# Minibinder mutations against a bacterial EthD domain-containing protein

Target, EthD domain-containing protein: MIRMLFCLHRLPSLSLAEFQTYWLETHAPLVARHAPAIGLALYRQHHRLDDPVLGALLKGRRTDGAFDGVAELGWNSEADLLGGGSDPARRAANRALFEDEQRFIDLACSPIFFARSHTIVGD

Starting binder: SEEELEKEVDEKLEKLGGYDILFDSAFLYAKARGDPEKVKKLRKAVLESKTKEELAEKIMEIVK

Here is the predicted structure of the unmutated complex.
Amino acid sequence: MIRMLFCLHRLPSLSLAEFQTYWLETHAPLVARHAPAIGLALYRQHHRLDDPVLGALLKGRRTDGAFDGVAELGWNSEADLLGGGSDPARRAANRALFEDEQRFIDLACSPIFFARSHTIVGD
Amino acid sequence: SEEELEKEVDEKLEKLGGYDILFDSAFLYAKARGDPEKVKKLRKAVLESKTKEELAEKIMEIVK
């Protein structure tokens, strides 16, 4: 499975709570509705925790510029990711998702990359 | 018109038969960033390419 990791900074106008609410309650359902059209097999949202005890464990590490969250997308193959020939439904889905990202994500400072996952501990 | 150009580009993408996500990713970003020269280059790449492989090469050079 090919992963895509989208490391998110929220728009400056949003609080962390506003960003997390929009992401889970508005954007996630949109992703779920469009997942078949874009060949998506996995979608996970990793929301940043702001717990003081957990934060204290990281004291001494570099945490400046930490992301507000990470979206994890997965496709079972490159063919599923790229799609076949022309597909208006796939194109419309990608446009709708991109337009919605601009509503809560600061795209200019939110890096994204493709990855292969290796599970060392866990299921 | 803008609508007629967009239709012409969409029809050509269909005839080339591939790489919609590669084009759309580059094009949507160029529009969102307000980069009209890159938008023009991407449209021209679609209209001038004879194969989907040629289009992919042009897109990769444009976004480099």

Every structure and outcome here is a computed prediction, and none comes from a binding experiment.

## Round 1: G to F at 17, L to G at 28, Y to F at 29

Mutating G to F at position 17, L to G at position 28 and Y to F at position 29 greatly reduces predicted binding. In the starting binder, loop residue G17 grazes target G85 and S86. On helix 2, L28 rests against target R95 and F98, and Y29 against F98. The variant cannot be placed reliably, and no single mutation can be blamed. The starting design stays.

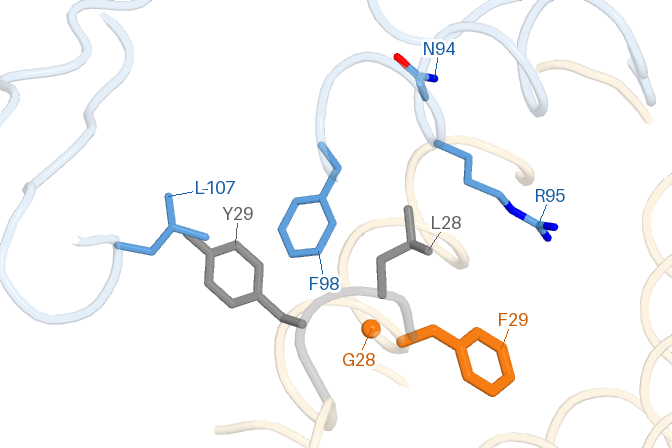
L to G at 28 and Y to F at 29, overlaid on the earlier pose, with old side chains gray, new ones orange and target N94, R95, F98 and L107 blue. Each close-up shows one of several predicted models, with close polar atoms joined by dashes; the text goes by what most predictions agree on, which may be fewer bonds.

## Round 2: S to F at 25, L to Y at 28, R to T at 33

With S to F at position 25, L to Y at position 28 and R to T at position 33, all on helix 2, the design ranks far higher. Binder S25 and R33 have no steady partners, whereas F25 meets target M4 and F98, and T33 brushes target L107 and A108. Y28 keeps the leucine's contacts and adds target E99.

Burying more nonpolar surface probably helps, though this round cannot divide the credit. All three mutations are carried forward.

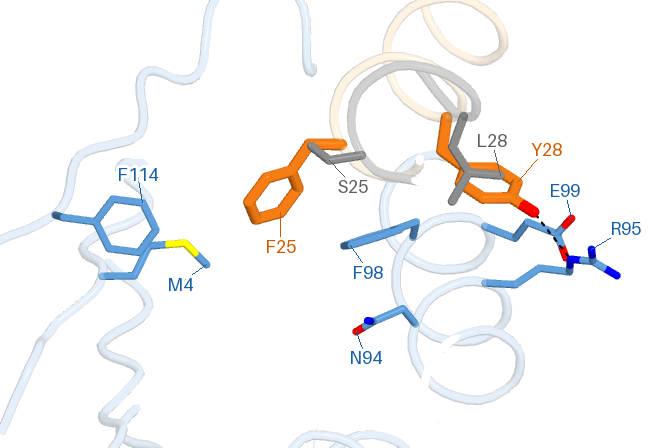
L to Y at 28 and S to F at 25, near target M4, R95, F98 and E99.

## Round 3: D to A at 20

Predicted binding is essentially unchanged by D to A at position 20. Early in helix 2, D20 hydrogen-bonds to target S86 and the D87 backbone. Alanine gives up those bonds but still lies against target S86 and R91, and new backbone hydrogen bonds form with target G85 and S86. Gains and losses may cancel, and the mutation is not kept.

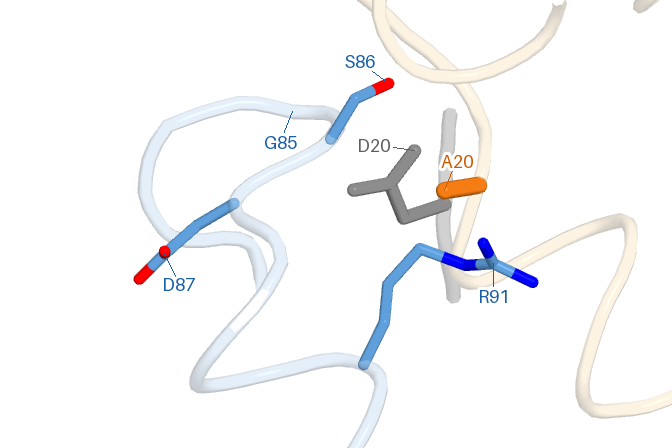
D to A at 20, beside target G85, S86, D87 and R91.

## Round 4: Y to E at 29

Y to E at position 29 is expected to reduce affinity sharply. The tyrosine, on helix 2, leans on target L107, while glutamate finds no lasting partner. A charged side chain is probably a poor substitute for a ring beside leucine. Y29 stays.

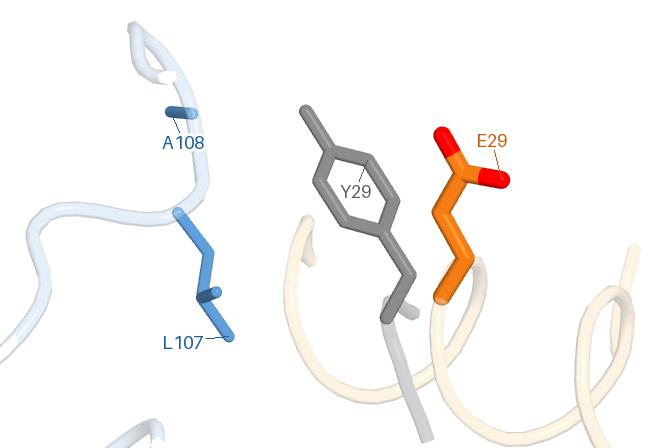
Y to E at 29, with target L107 and A108.

## Round 5: F to L at 25

Changing F to L at position 25 ranks far lower than the best design so far. Phenylalanine spans target M4 and F98, but leucine touches only F98. Being hydrophobic seems insufficient here without the ring's reach or flat face, and F25 is retained.

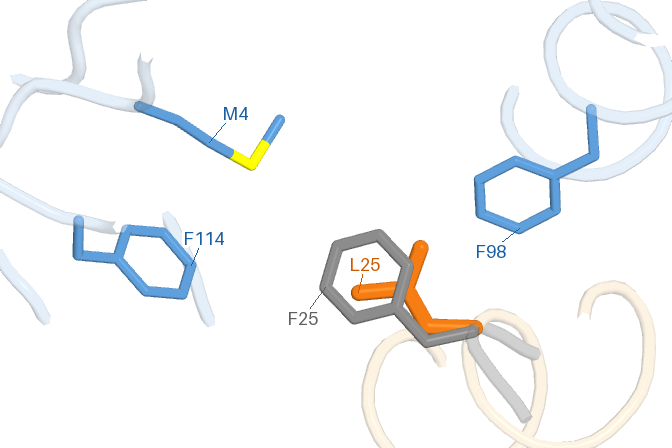
F to L at 25, with target M4, F98 and F114.

## Round 6: D to G at 20

Predicted affinity increases with D to G at position 20. The aspartate's contacts give way to a backbone hydrogen bond with target S86. On binder helix 1, L13 gains its own backbone bond to S86 and meets target R91, while E14 reaches target P88.

Having no side chain may let the binder settle closer to this target loop. Alanine gains some of the same contacts without ranking higher, so they are only part of the explanation. G20 joins the best design so far.

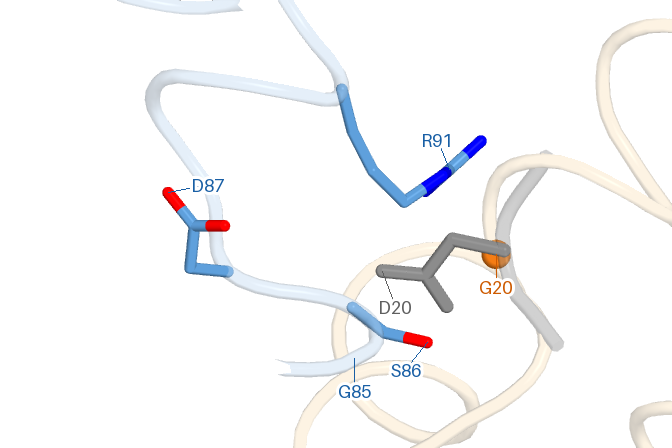
D to G at 20, beside target G85, S86, D87 and R91.

## Round 7: A to H at 32

A to H at position 32 improves predicted binding. Late in helix 2, alanine touches only target Q102. Histidine keeps that contact, reaches target L107 and hydrogen-bonds to target E99, which also gains a salt bridge from binder K31. A polar ring plausibly suits this mix of polar and greasy neighbors. H32 is carried forward.

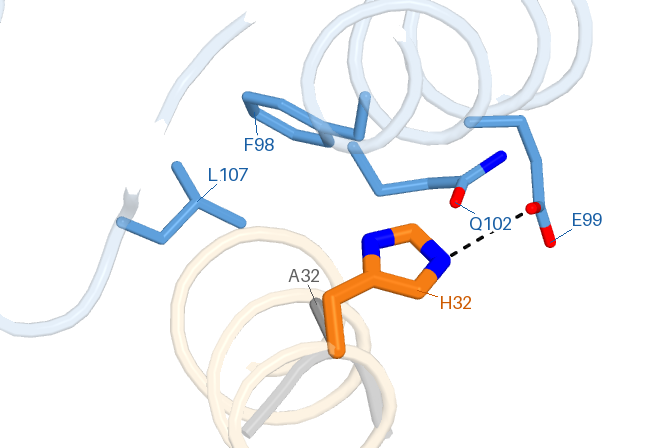
A to H at 32, among target F98, E99, Q102 and L107.

## Round 8: Y to G at 28

Predicted affinity decreases steeply with Y to G at position 28. The tyrosine hydrogen-bonds to target R95 and lies across R95, F98 and E99. With glycine, no dependable binding arrangement emerges, probably because that surface is lost and perhaps because helix 2 loosens. Y28 stays.

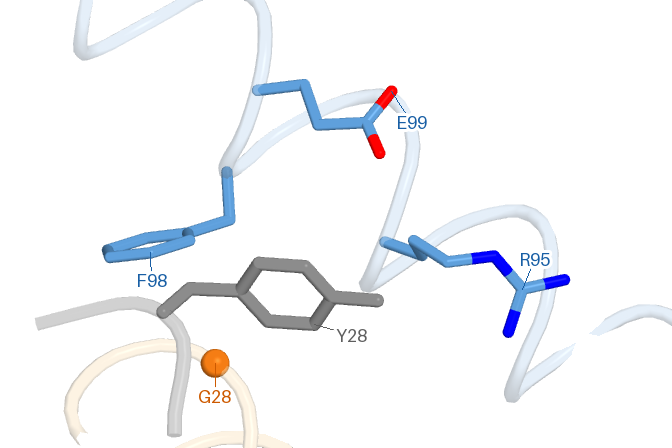
Y to G at 28, facing target R95, F98 and E99.

## Round 9: T to A at 33

The design ranks far lower after T to A at position 33. Threonine sits against target L107 and A108, and alanine appears too short to hold either. Farther away, binder E6 and D10 lose contacts with target R95, suggesting that the whole binder shifts. T33 is kept.

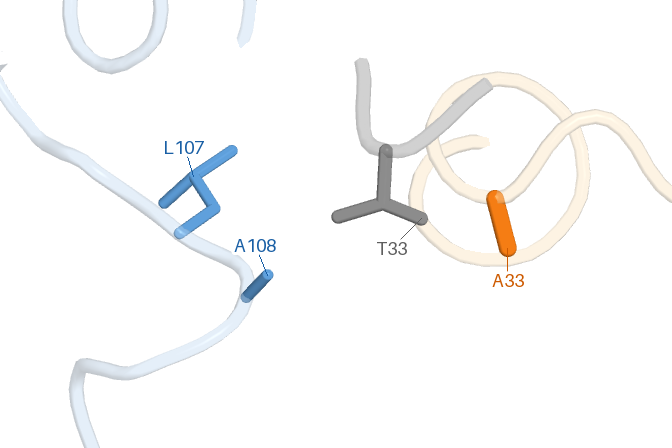
T to A at 33, near target L107 and A108.

## Round 10: D to E at 24, P to E at 36, V to T at 63

Together, D to E at position 24, P to E at position 36 and V to T at position 63 strongly reduce predicted binding. On helix 2, D24 forms a salt bridge with target R91, hydrogen-bonds to N94 and touches F98. Binder P36 (helix 3) and V63 (helix 4) make no steady target contact.

The variant's placement is uncertain. Glutamate may be too long for position 24, but the other mutations could also disturb the fold. None is adopted.

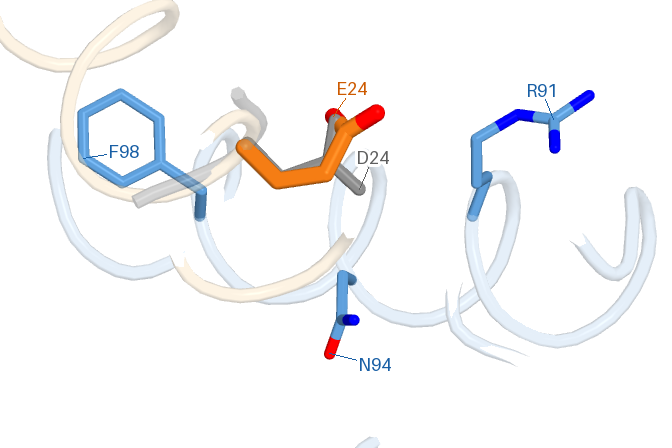
D to E at 24, with target R91, N94 and F98.

## Round 11: Y to E at 28

Y to E at position 28 is expected to reduce affinity greatly. Glutamate could in principle pair with target R95, yet no convincing complex results. It lacks the ring that covers target F98 and may be repelled by target E99. The tyrosine remains.

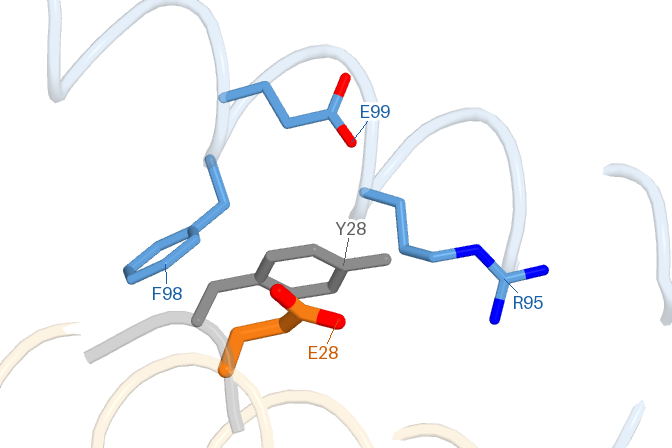
Y to E at 28, facing target R95, F98 and E99.

## Round 12: Y to K at 29

With Y to K at position 29, predicted binding is much reduced. Lysine loses the tyrosine's contact with target L107 and makes no steady replacement. Since both charges fare badly here, lost nonpolar packing is the likelier cause. Y29 is retained.

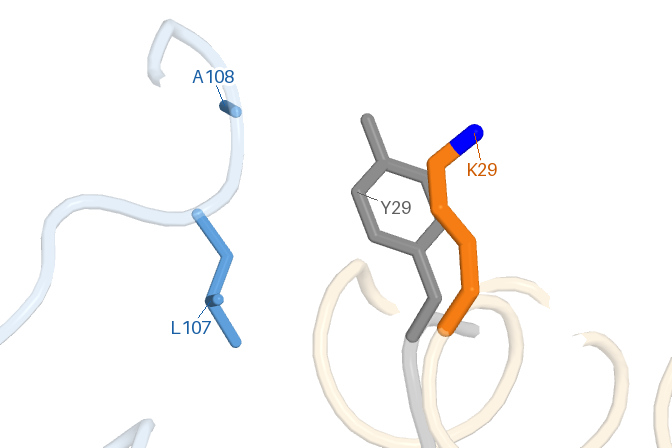
Y to K at 29, with target L107 and A108.

## Round 13: F to E at 25

F to E at position 25 brings a large decrease in predicted affinity. Glutamate holds neither target M4 nor F98, presumably because a charge is costly to bury against them. Binder Y29 and H32 now touch F98, apparently without compensating. F25 stays.

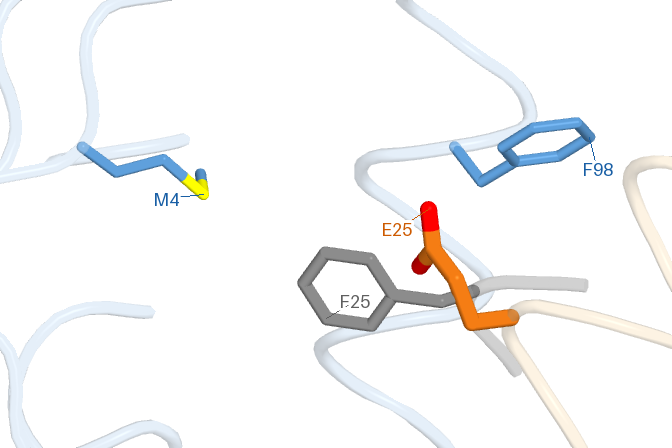
F to E at 25, beside target M4 and F98.

## Round 14: E to F at 14, G to S at 20, T to L at 33

The combination of E to F at position 14, G to S at position 20 and T to L at position 33 ranks far lower. F14 touches target P88, as the glutamate does. S20 meets target R91 but lacks glycine's backbone bond to target S86, and L33 loses threonine's hold on target L107 and A108. Either loss could matter, and the set is dropped.

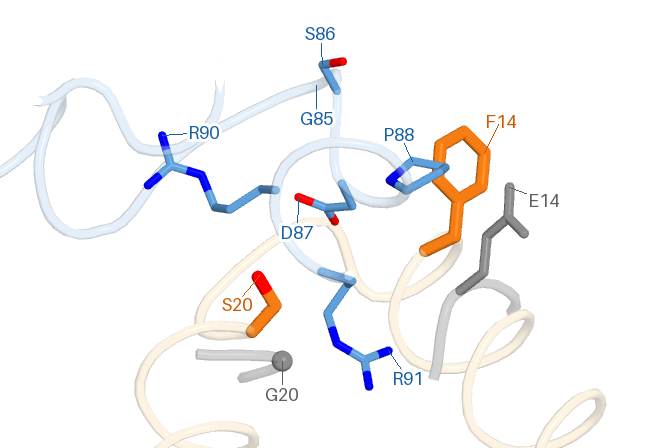
G to S at 20 and E to F at 14, near target S86, P88 and R91.

## Round 15: D to K at 10

Predicted binding is sharply reduced by D to K at position 10. From helix 1, the aspartate forms salt bridges with target R91 and R95. Lysine leaves the binder without a credible position, probably because attraction to these arginines turns into repulsion. D10 is kept.

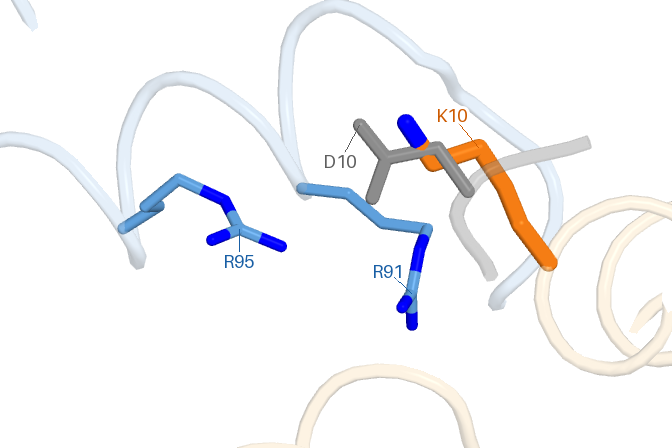
D to K at 10, opposite target R91 and R95.

## Round 16: D to Y at 10, L to Y at 13, T to L at 33

Predicted affinity decreases greatly with D to Y at position 10, L to Y at position 13 and T to L at position 33. The complex is too uncertain to show new contacts. Removing the charge facing target R91 and R95, crowding target S86 and R91, or spoiling the fit at target L107 could each contribute. The best design so far stands.

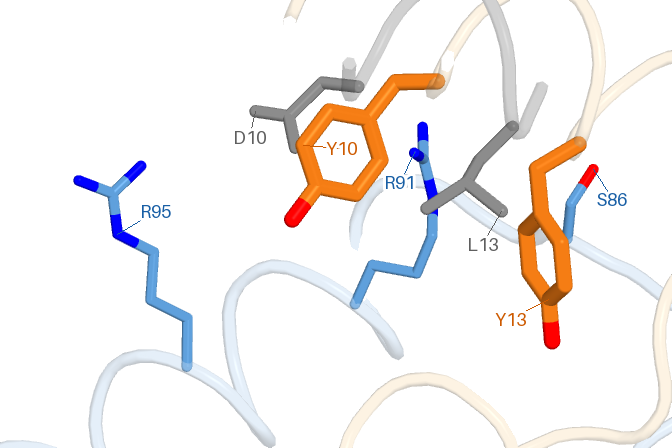
D to Y at 10 and L to Y at 13, with target S86, R91 and R95.

## Round 17: D to T at 10, L to G at 13, G to H at 20

A variant with D to T at position 10, L to G at position 13 and G to H at position 20 ranks much lower. It has no reliable placement. The mutations remove an acid and a leucine that engage target R91 and add bulk beside target S86, but their effects cannot be separated. All are discarded.

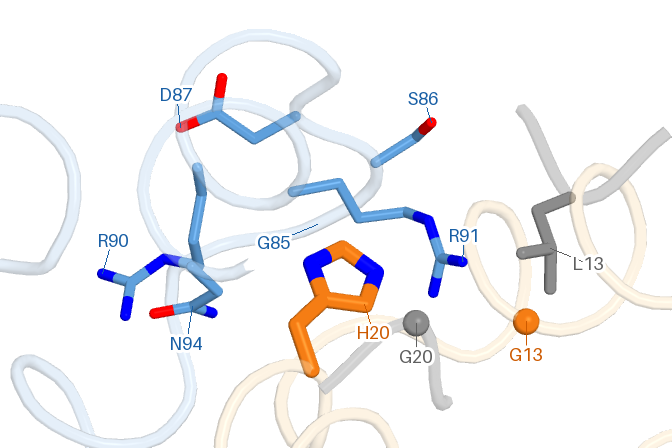
G to H at 20 and L to G at 13, near target G85, S86, D87 and R91.

## Round 18: D to E at 10, Y to S at 28, H to A at 32

D to E at position 10, Y to S at position 28 and H to A at position 32 are jointly expected to reduce affinity severely. No trustworthy complex is obtained. Losing both rings around target E99 is a plausible cause, so whether position 10 tolerates glutamate remains open. None is carried forward.

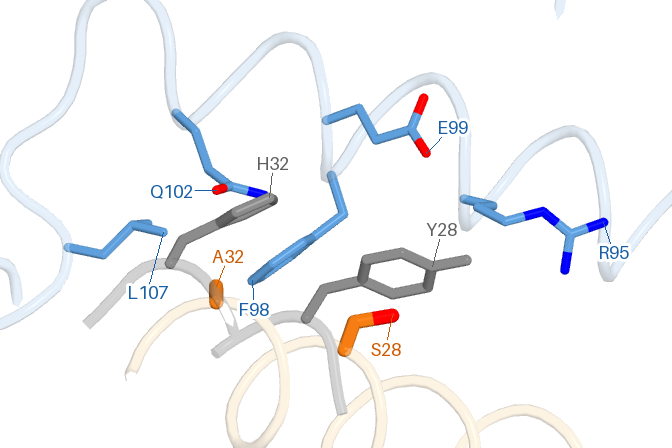
H to A at 32 and Y to S at 28, with target R95, F98, E99, Q102 and L107.

## The final design

The best design overall combines the mutations of rounds 2, 6 and 7, giving G20, F25, Y28, H32 and T33. It ranks far higher than the start, and its interface is predicted with confidence.

Final binder: SEEELEKEVDEKLEKLGGYGILFDFAFYYAKHTGDPEKVKKLRKAVLESKTKEELAEKIMEIVK

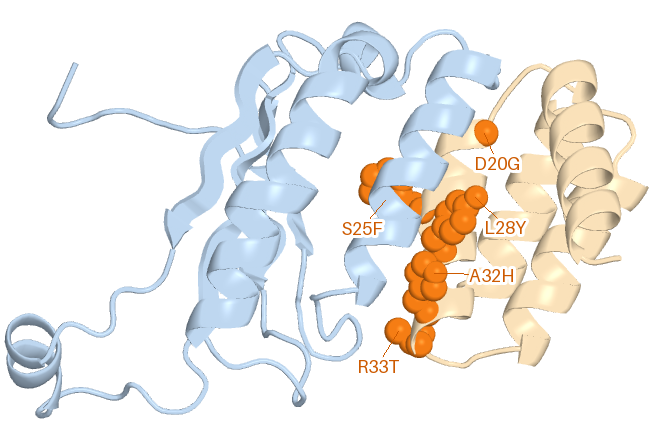
The final complex, with the target pale blue, the binder pale orange and side chains that differ from the start as orange spheres.

## What this target wants from a binder

The predictions favor a binder whose helix 2 presents a row of rings: F25 against target M4 and F98, Y28 across target R95, F98 and E99, and Y29 on target L107. Beyond these, they prefer histidine to alanine at position 32, where it can bond to target E99, and threonine at position 33 beside target L107 and A108.

They also favor acids facing target R91 and R95. Binder E6, D10 and D24 supply these, although only D10 is tested alone. Target S86 is held through backbone hydrogen bonds from binder L13, G18 and G20, and glycine ranks highest of the residues tried at position 20.

The changes to avoid, on these predictions, are glutamate at 25, 28 or 29, lysine at 10 or 29, and smaller side chains at 25, 28 or 33.